# Designing a minibinder for a Brassicales S-protein homolog

The target is an S-protein homolog from the plant order Brassicales, and the sequence used may be one domain of it. Its binding site offers a β-strand available for backbone pairing, with a neighboring loop that mixes charged and nonpolar side chains.

Target sequence: SILLLRRFNVEISNGLEGNKILQVTCSEKGVSTGVQFLDFNSSFLVKFRIYPKTLIWCNLWKGPNCVHHVKFNAFVGNEKFIHDVCGSRKPDVCFWQAREDGVYVRNNPTGAFKFMYKWDIN

Starting design, a 70-residue minibinder: MIRYIYEISFNKRGNRIRIVMRENRSRSRGSDAREYFVVLVYFDSRSVELYPFSTLEEARELIEEVARKQ

A model of the two together, with the target as the first chain:
């Protein structure tokens, strides 16, 4: 695959309204990136190289006492995921944005955002 | 599955970097596979870098190189 060992990125952006904080943790094979607290319009960037079976999942929380939560695959290391979710491999990023109604992903070629996941209530 | 966690934090010239190394051991019957994950956390730029290695030597070489640059 032409994806092997290519540099790639996952970016998580806080698009919440009203100065709300977004709490983010991402993981690969059970190893955590640690917790990030993002102010409005701030982003968290995860840099890596693509390997066979690369899988990065993220947990996002918002609201009082982290009551709203979502867990999702932010990157899966295959052409189908990149094409179907991120839109294209250029730019080398899958850009996710948390909004009040859920988590969106940017289609790289068009710049348009697609609704992907609804917030759960814990 | 994690045998140990190795963590170093640097605060140099206003920069803050955390280096975490974790060993993951596969608990498969008849298999004793080990992976070494290095996570570089750059607090000032709100970014991390993820590096999986198959040997401890490779992981240590990256950690030493990063530490030298700080």
């Amino acid at each position: 695959s032409i994806l092997l060992l290519r540099r790639f990125n996952v970016e998580i952006s806080n698009g919440l309204e009203g100065n709300k904080i977004l709490q983010v943790t991402c993981s690969e094979k059970g190893v955590s990136t640690g917790v990030q607290f993002l102010d409005f319009n701030s982003s968290f960037l995860v840099k890596f190289r693509i390997y066979p079976k690369t899988l990065i999942w993220c947990n996002l929380w918002k609201g009082p006492n982290c009551v709203h939560h979502v867990k999702f695959n932010a990157f899966v290391g295959n052409e189908k995921f990149i094409h179907d979710v991120c839109g294209s491999r250029k730019p080398d990023v899958c850009f996710w944005q948390a909004r009040e109604d859920g988590v969106y992903v940017r289609n790289n070629p068009t710049g348009a955002f697609k609704f992907m996941y609804k917030w759960d209530i814990n | 599955m994690i045998r140990y966690i190795y963590e170093i934090s640097f605060n140099k010239r206003g920069n803050r970097i955390r280096i975490v190394m974790r060993e993951n051991r596969s608990r498969s019957r008849g298999s004793d596979a080990r992976e070494y994950f290095v996570v570089l956390v750059y607090f000032d730029s709100r970014s991390v870098e993820l590096y999986p290695f198959s040997t401890l030597e490779e992981a240590r070489e990256l950690i030493e190189e990063v530490a030298r640059k700080q």

At the start, binder strand 4 pairs with the target strand: Arg46, Val48 and Leu50 make backbone hydrogen bonds along target Leu45 and Lys47. Binder strands 2 and 3 meet the loop at target Lys29 and Val31.

All structures and binding outcomes here come from a model, and none has been measured. Each trial mutates the best binder design so far, called the incumbent, and is compared with it.

## The paired strand and its neighboring loop

Trial 1 changes Arg22 to Trp and Val48 to Glu, and computed binding goes down sharply. In the incumbent, Arg22 touches target Val31, while Val48 nestles against target Thr33, Phe44 and Val46. The model cannot place the variant with confidence. Burying a carboxylate in that largely nonpolar patch is a plausible cause, but the two mutations cannot be separated.

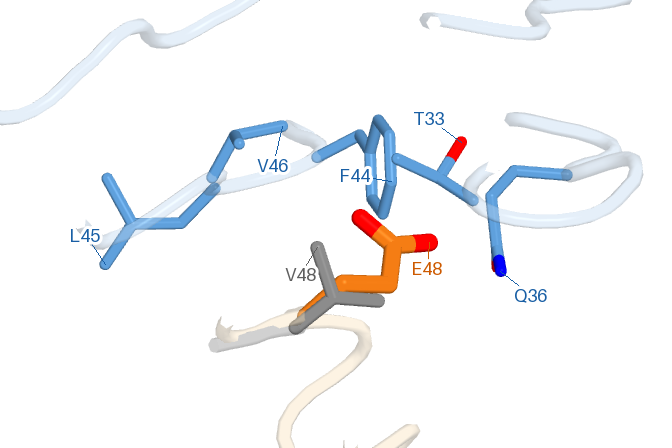
Val48 to Glu, laid onto the incumbent's pose near target Thr33, Phe44 and Val46, with the old side chain gray, the new one orange and target residues blue. Throughout, dashed lines are the polar contacts of just the one model drawn; the text follows the consensus of the predictions, so the two can differ.

Trial 2, Glu35 to Asp, is predicted to be deleterious. Glu35, on strand 3, forms a salt bridge with target Lys29, whereas Asp35 has no persistent partner on the target. Aspartate keeps the charge but is one methylene shorter, so it probably falls short of the lysine.

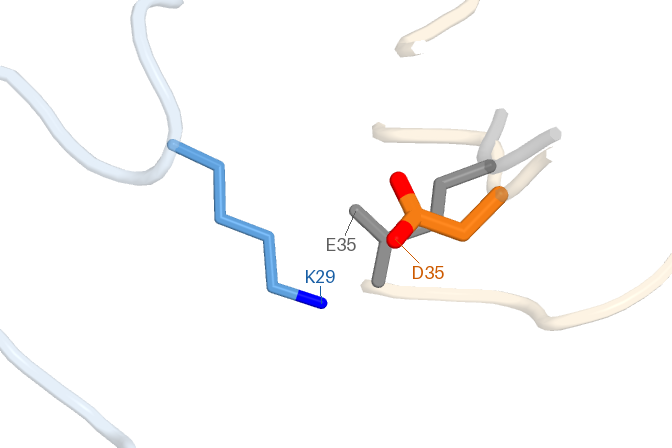
Glu35 to Asp, with target Lys29.

In trial 3, Ser47 to Trp makes the design far less likely to bind, by the model. Ser47 lies within the paired strand, against target Leu45, and the variant has no reliable binding geometry. The bulky indole may be hard to accommodate while the backbones stay close enough to pair.

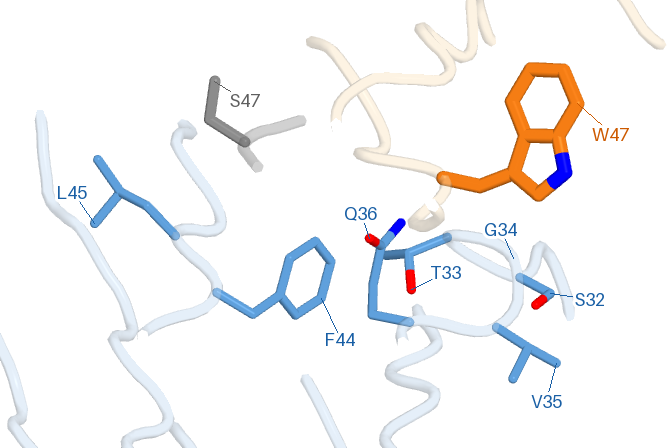
Ser47 to Trp, laid onto the incumbent's pose near target Thr33, Phe44 and Leu45.

Trial 4 changes Leu50 to Phe and is predicted to destabilize the complex severely. Leu50 rests on target Val46 and hydrogen bonds to the backbone of target Lys47. With phenylalanine, the binder's placement becomes uncertain. Both residues are hydrophobic, which suggests that shape matters here: a larger, rigid ring may not fit where a branched aliphatic chain does.

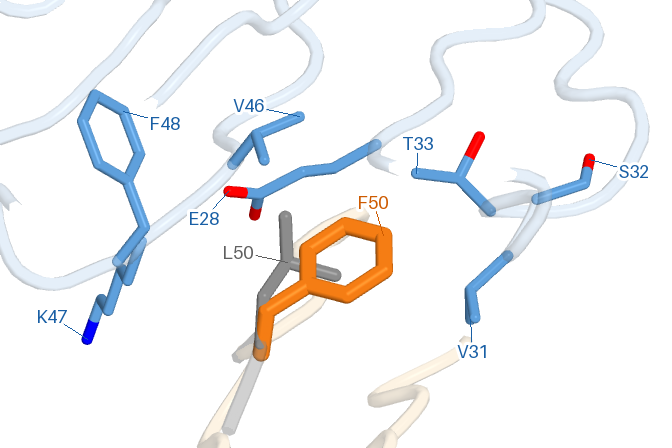
Leu50 to Phe, with target Val46, Lys47 and Phe48.

Trial 5 changes Pro52 to Arg, and computed binding goes up. Pro52, further along strand 4, touches target Tyr51. Arginine keeps that contact and adds a salt bridge to target Glu28, which appears to outweigh its closeness to the positive charge of target Lys29. Elsewhere, binder Arg46 gains contact with target Ser42, and binder Val48 loses contact with target Val46. This variant becomes the incumbent.

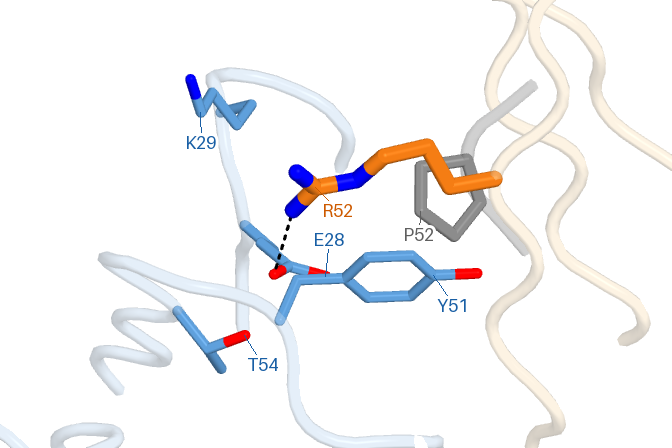
Pro52 to Arg, with target Glu28, Lys29, Tyr51 and Thr54.

## The center of strand 4

Trial 6, Val48 to Met, is predicted to be strongly deleterious. Methionine keeps valine's backbone bonds and its packing against target Thr33 and Phe44, and also reaches target Val46. Binder Val20, Val41 and Leu50 gain contacts with target Val31, Thr33 and Glu28, respectively. These gains do not explain the result. One possibility is that compact, β-branched valine supports the strand better than long, flexible methionine.

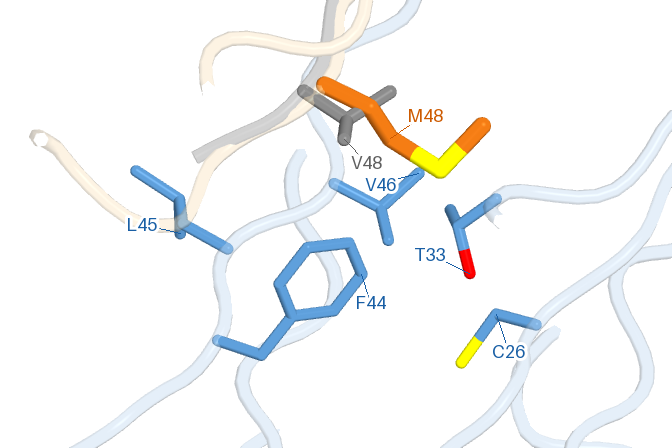
Val48 to Met, with target Thr33, Phe44 and Val46.

Trial 7 combines Val48 to Thr with Leu50 to Ser, and computed binding drops steeply. In the incumbent, Val48 covers target Thr33 and Phe44, and Leu50 lies against target Val46 and Phe48. No dependable complex emerges for the variant. Threonine puts a hydroxyl in place of a methyl, and serine removes most of leucine's bulk, so lost hydrophobic packing is a likely cause, although each mutation's share is unknown.

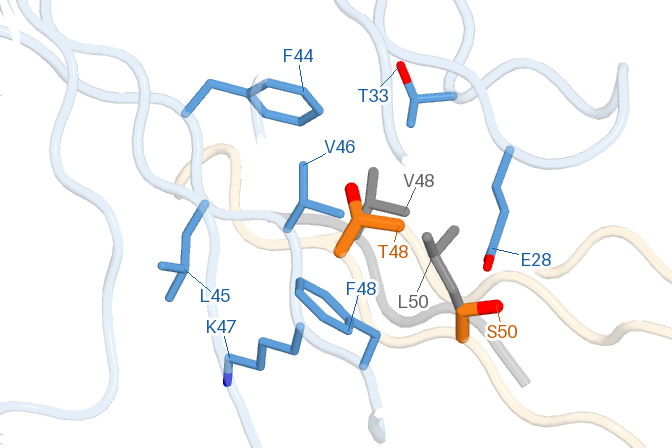
Val48 to Thr and Leu50 to Ser, laid onto the incumbent's pose near target Thr33, Phe44, Val46 and Phe48.

With Leu50 to Glu in trial 8, the model finds binding far less likely. Where leucine meets target Val46 and Phe48, the glutamate variant yields no trustworthy arrangement. A carboxylate here would presumably have to shed water against nonpolar side chains, and target Glu28 may repel it as well.

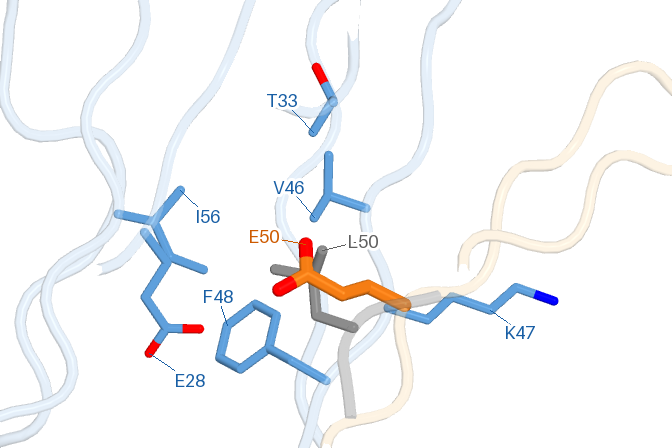
Leu50 to Glu, laid onto the incumbent's pose near target Glu28, Val46 and Phe48.

Trial 9 changes Tyr42 to His and Ser47 to Thr, a pair predicted to stabilize the complex. Binder position 42, on strand 3, makes no lasting target contact with either side chain. Thr47 keeps serine's contact with target Leu45 and adds one with target Lys47. Binder Arg46 gains a hydrogen bond to the backbone of target Ser43 and gives up a salt bridge with target Asp39. Binder Arg22 loses a hydrogen bond to the backbone of target Gly30, and binder Val39 eases away from target Val31.

Threonine is small and favors β-strands, which makes it an appealing explanation, but neither mutation is tested alone. Both pass into the new incumbent.

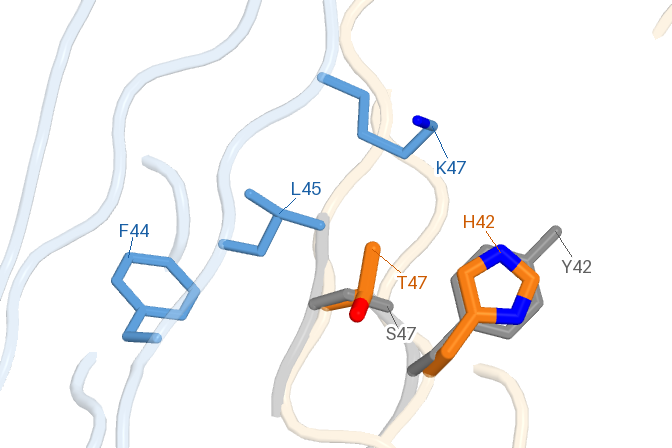
Ser47 to Thr and Tyr42 to His, with target Phe44, Leu45 and Lys47.

## Around target Lys29 and Lys47

Trial 10, Glu35 to Ile with Leu50 to Ile, is predicted to be neutral. Ile50 preserves leucine's contact with target Val46 and its backbone bond to target Lys47, while Ile35 forfeits the salt bridge to target Lys29. Binder Arg46 now touches target Ser43 without hydrogen bonding, and binder Arg52 loses a backbone hydrogen bond to target Tyr51. Position 50 seems to accept another branched aliphatic residue. The salt bridge is apparently dispensable in this combination, though the mutations could be offsetting each other. The incumbent stays.

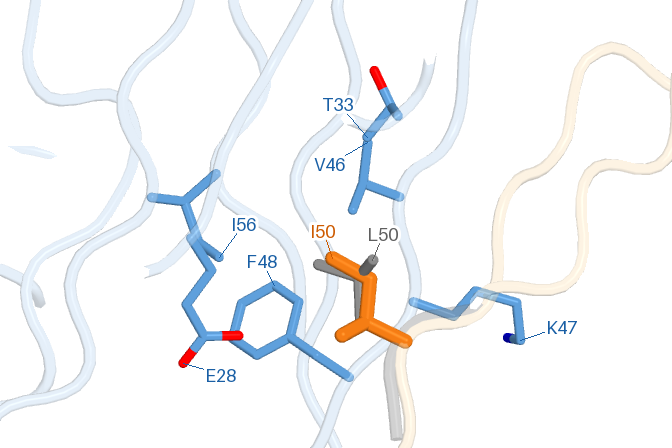
Leu50 to Ile, with target Val46, Lys47 and Phe48.

Trial 11 changes Glu35 to Trp and Val39 to Leu, and computed binding goes down. Trp35 finds no stable contact to replace the bridge with target Lys29. Leu39 settles against target Val31, which valine only grazes, but binder Leu50 loses contact with target Val46, and binder Arg46 again trades its hydrogen bond to target Ser43 for simple packing. The losses may outweigh the added loop contact, with either mutation potentially responsible.

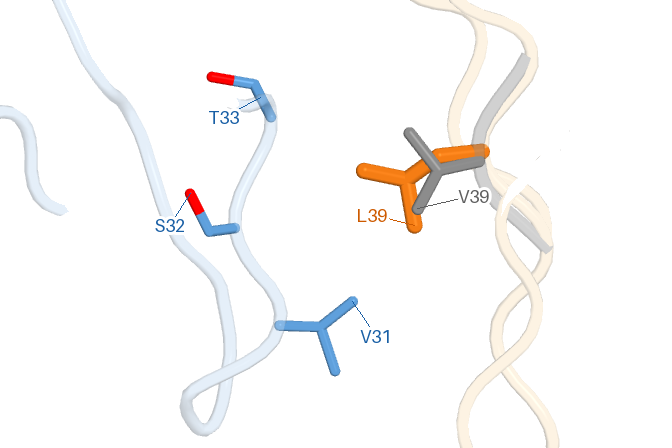
Val39 to Leu, with target Val31, Ser32 and Thr33.

In trial 12, Ser26 to Glu leaves computed binding about the same. Neither side chain at this strand 2 position holds a target contact, which probably explains why the new charge matters little. The hydrogen bond from binder Arg46 to target Ser43 disappears without evident cost. The mutation is not kept.

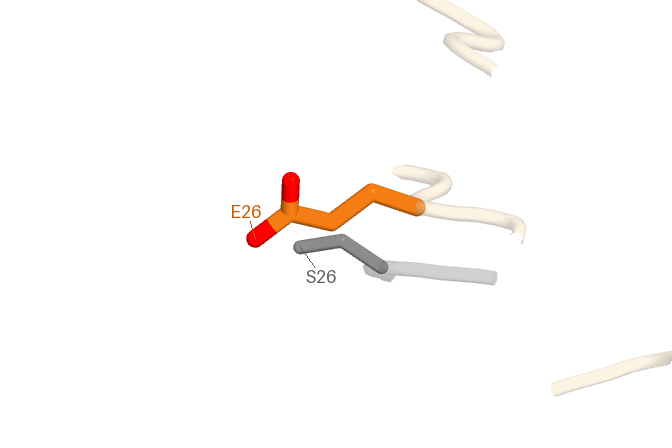
Ser26 to Glu, with no target residue close enough to be drawn.

Trial 13, Glu49 to Val, is predicted to destabilize the complex greatly. Both side chains lie against target Lys47, so the local contact does not account for the change. Further away, binder Glu35 loses its bridge to target Lys29, and binder Phe37 leaves target Lys29 and Val31, while binder Leu40 picks up target Val31. Glutamate may help orient the binder, perhaps through attraction to target Lys47.

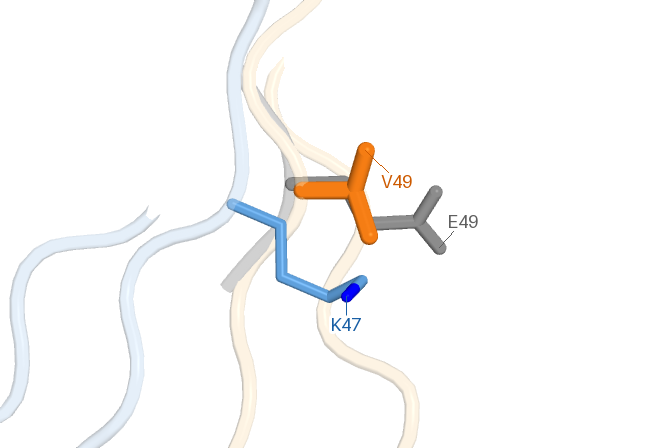
Glu49 to Val, with target Lys47.

## The flanks at target Val31 and Leu38

Trial 14 changes Arg22 to Tyr and is predicted to be beneficial. Both residues contact target Val31, but an aromatic ring plausibly covers this nonpolar side chain better than charged, flexible arginine. Binder Ile2, on strand 1, also comes into contact with target Val31, while binder Arg52 loses its backbone hydrogen bond to target Tyr51. Tyr22 joins the incumbent.

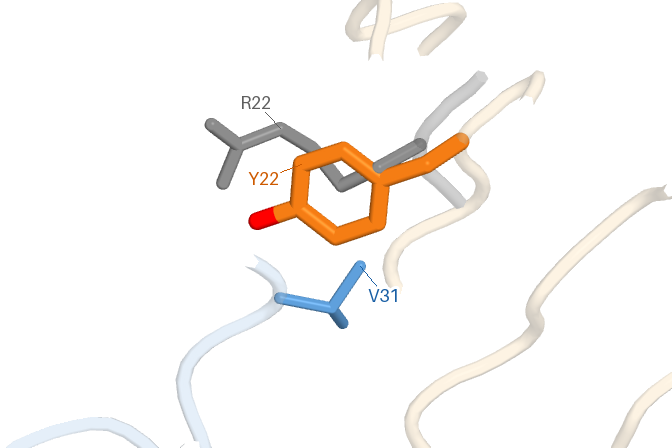
Arg22 to Tyr, with target Val31.

After Arg46 to His in trial 15, the design is about as likely to bind, by the model. Arginine touches target Ser42 and hydrogen bonds to the backbone of target Ser43. Histidine instead hydrogen bonds to target Gln36 and leans on target Leu38 and Phe44, and binder Leu50 regains target Phe48. Backbone pairing with target Leu45 persists, so one set of side-chain contacts seems to substitute for the other. The incumbent retains arginine.

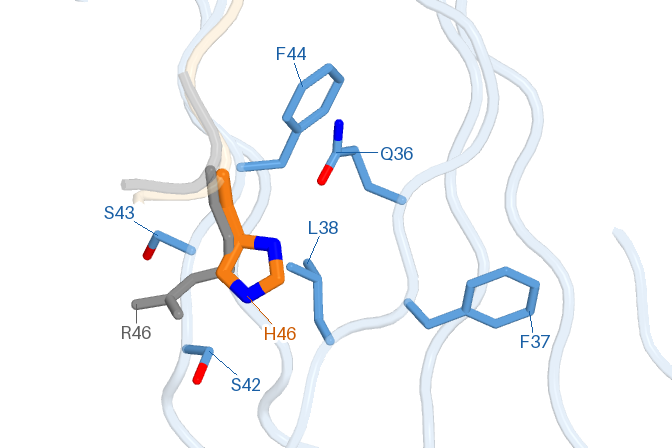
Arg46 to His, with target Gln36, Leu38, Ser42, Ser43 and Phe44.

Trial 16 combines Asn24 to Val with Arg46 to His, and computed binding falls. Asn24, on strand 2, only brushes target Lys29, and Val24 is similarly marginal at target Val31. His46 keeps the backbone pairing and touches target Leu38, but makes no hydrogen bond to target Gln36. Binder Glu35, Phe37 and Leu50 lose their respective interactions with target Lys29, Val31 and Val46, while binder Leu40 gains target Val31. Because His46 alone is predicted to be neutral, the cost probably comes from Val24, by itself or in combination with histidine.

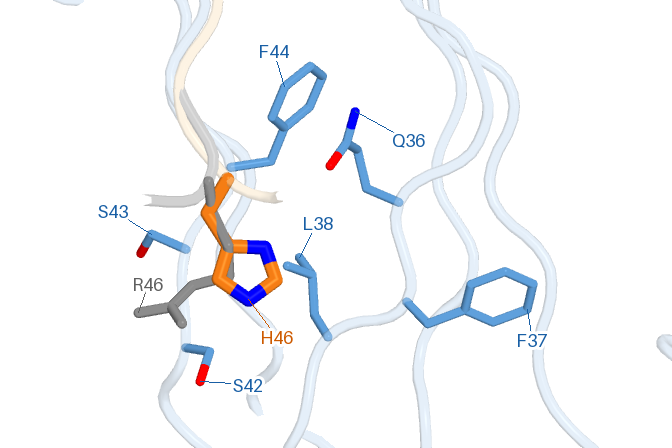
Arg46 to His in the double mutant, with target Gln36, Leu38 and Phe44.

## The whole interface

The best design is the incumbent from trial 14, which carries Arg22 to Tyr, Tyr42 to His, Ser47 to Thr and Pro52 to Arg. By the model it is far more likely to bind than the starting design, and its interface is predicted with confidence.

Final sequence: MIRYIYEISFNKRGNRIRIVMYENRSRSRGSDAREYFVVLVHFDSRTVELYRFSTLEEARELIEEVARKQ

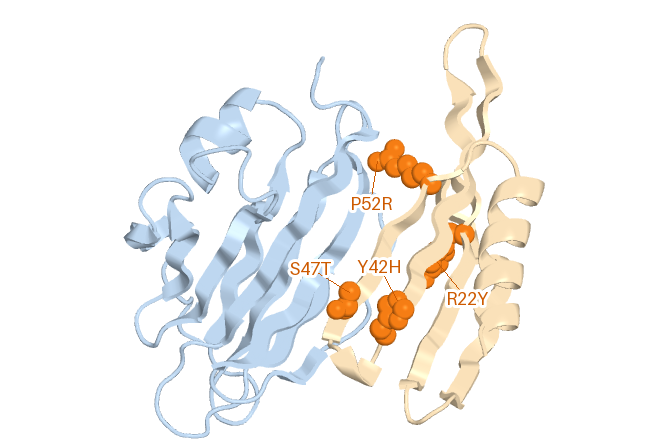
The final complex, with the target pale blue, the binder pale orange and side chains that differ from the start as orange spheres.

The predictions favor a binder strand that pairs with the backbone of target Leu45 and Lys47 and presents closely fitting side chains. That means valine at binder position 48, against target Thr33 and Phe44, and leucine or possibly isoleucine at 50, against target Val46. Along the same binder strand, they favor a small residue such as threonine at 47, glutamate at 49, and arginine at 52 to reach target Glu28 and Tyr51. Position 46 accepts arginine or histidine.

At the loop, the predictions favor covering target Val31 with binder Ile2, Tyr22 and Phe37, and prefer glutamate to aspartate at binder position 35 for reaching target Lys29. They argue against tryptophan at binder position 47, methionine at 48, valine at 49, and phenylalanine or glutamate at 50. Polar replacements at 48 and serine at 50 also fare poorly, although only double mutants test them. In these models, additional contacts are no guarantee of stronger binding, and the center of the paired strand leaves little freedom in side-chain size or shape.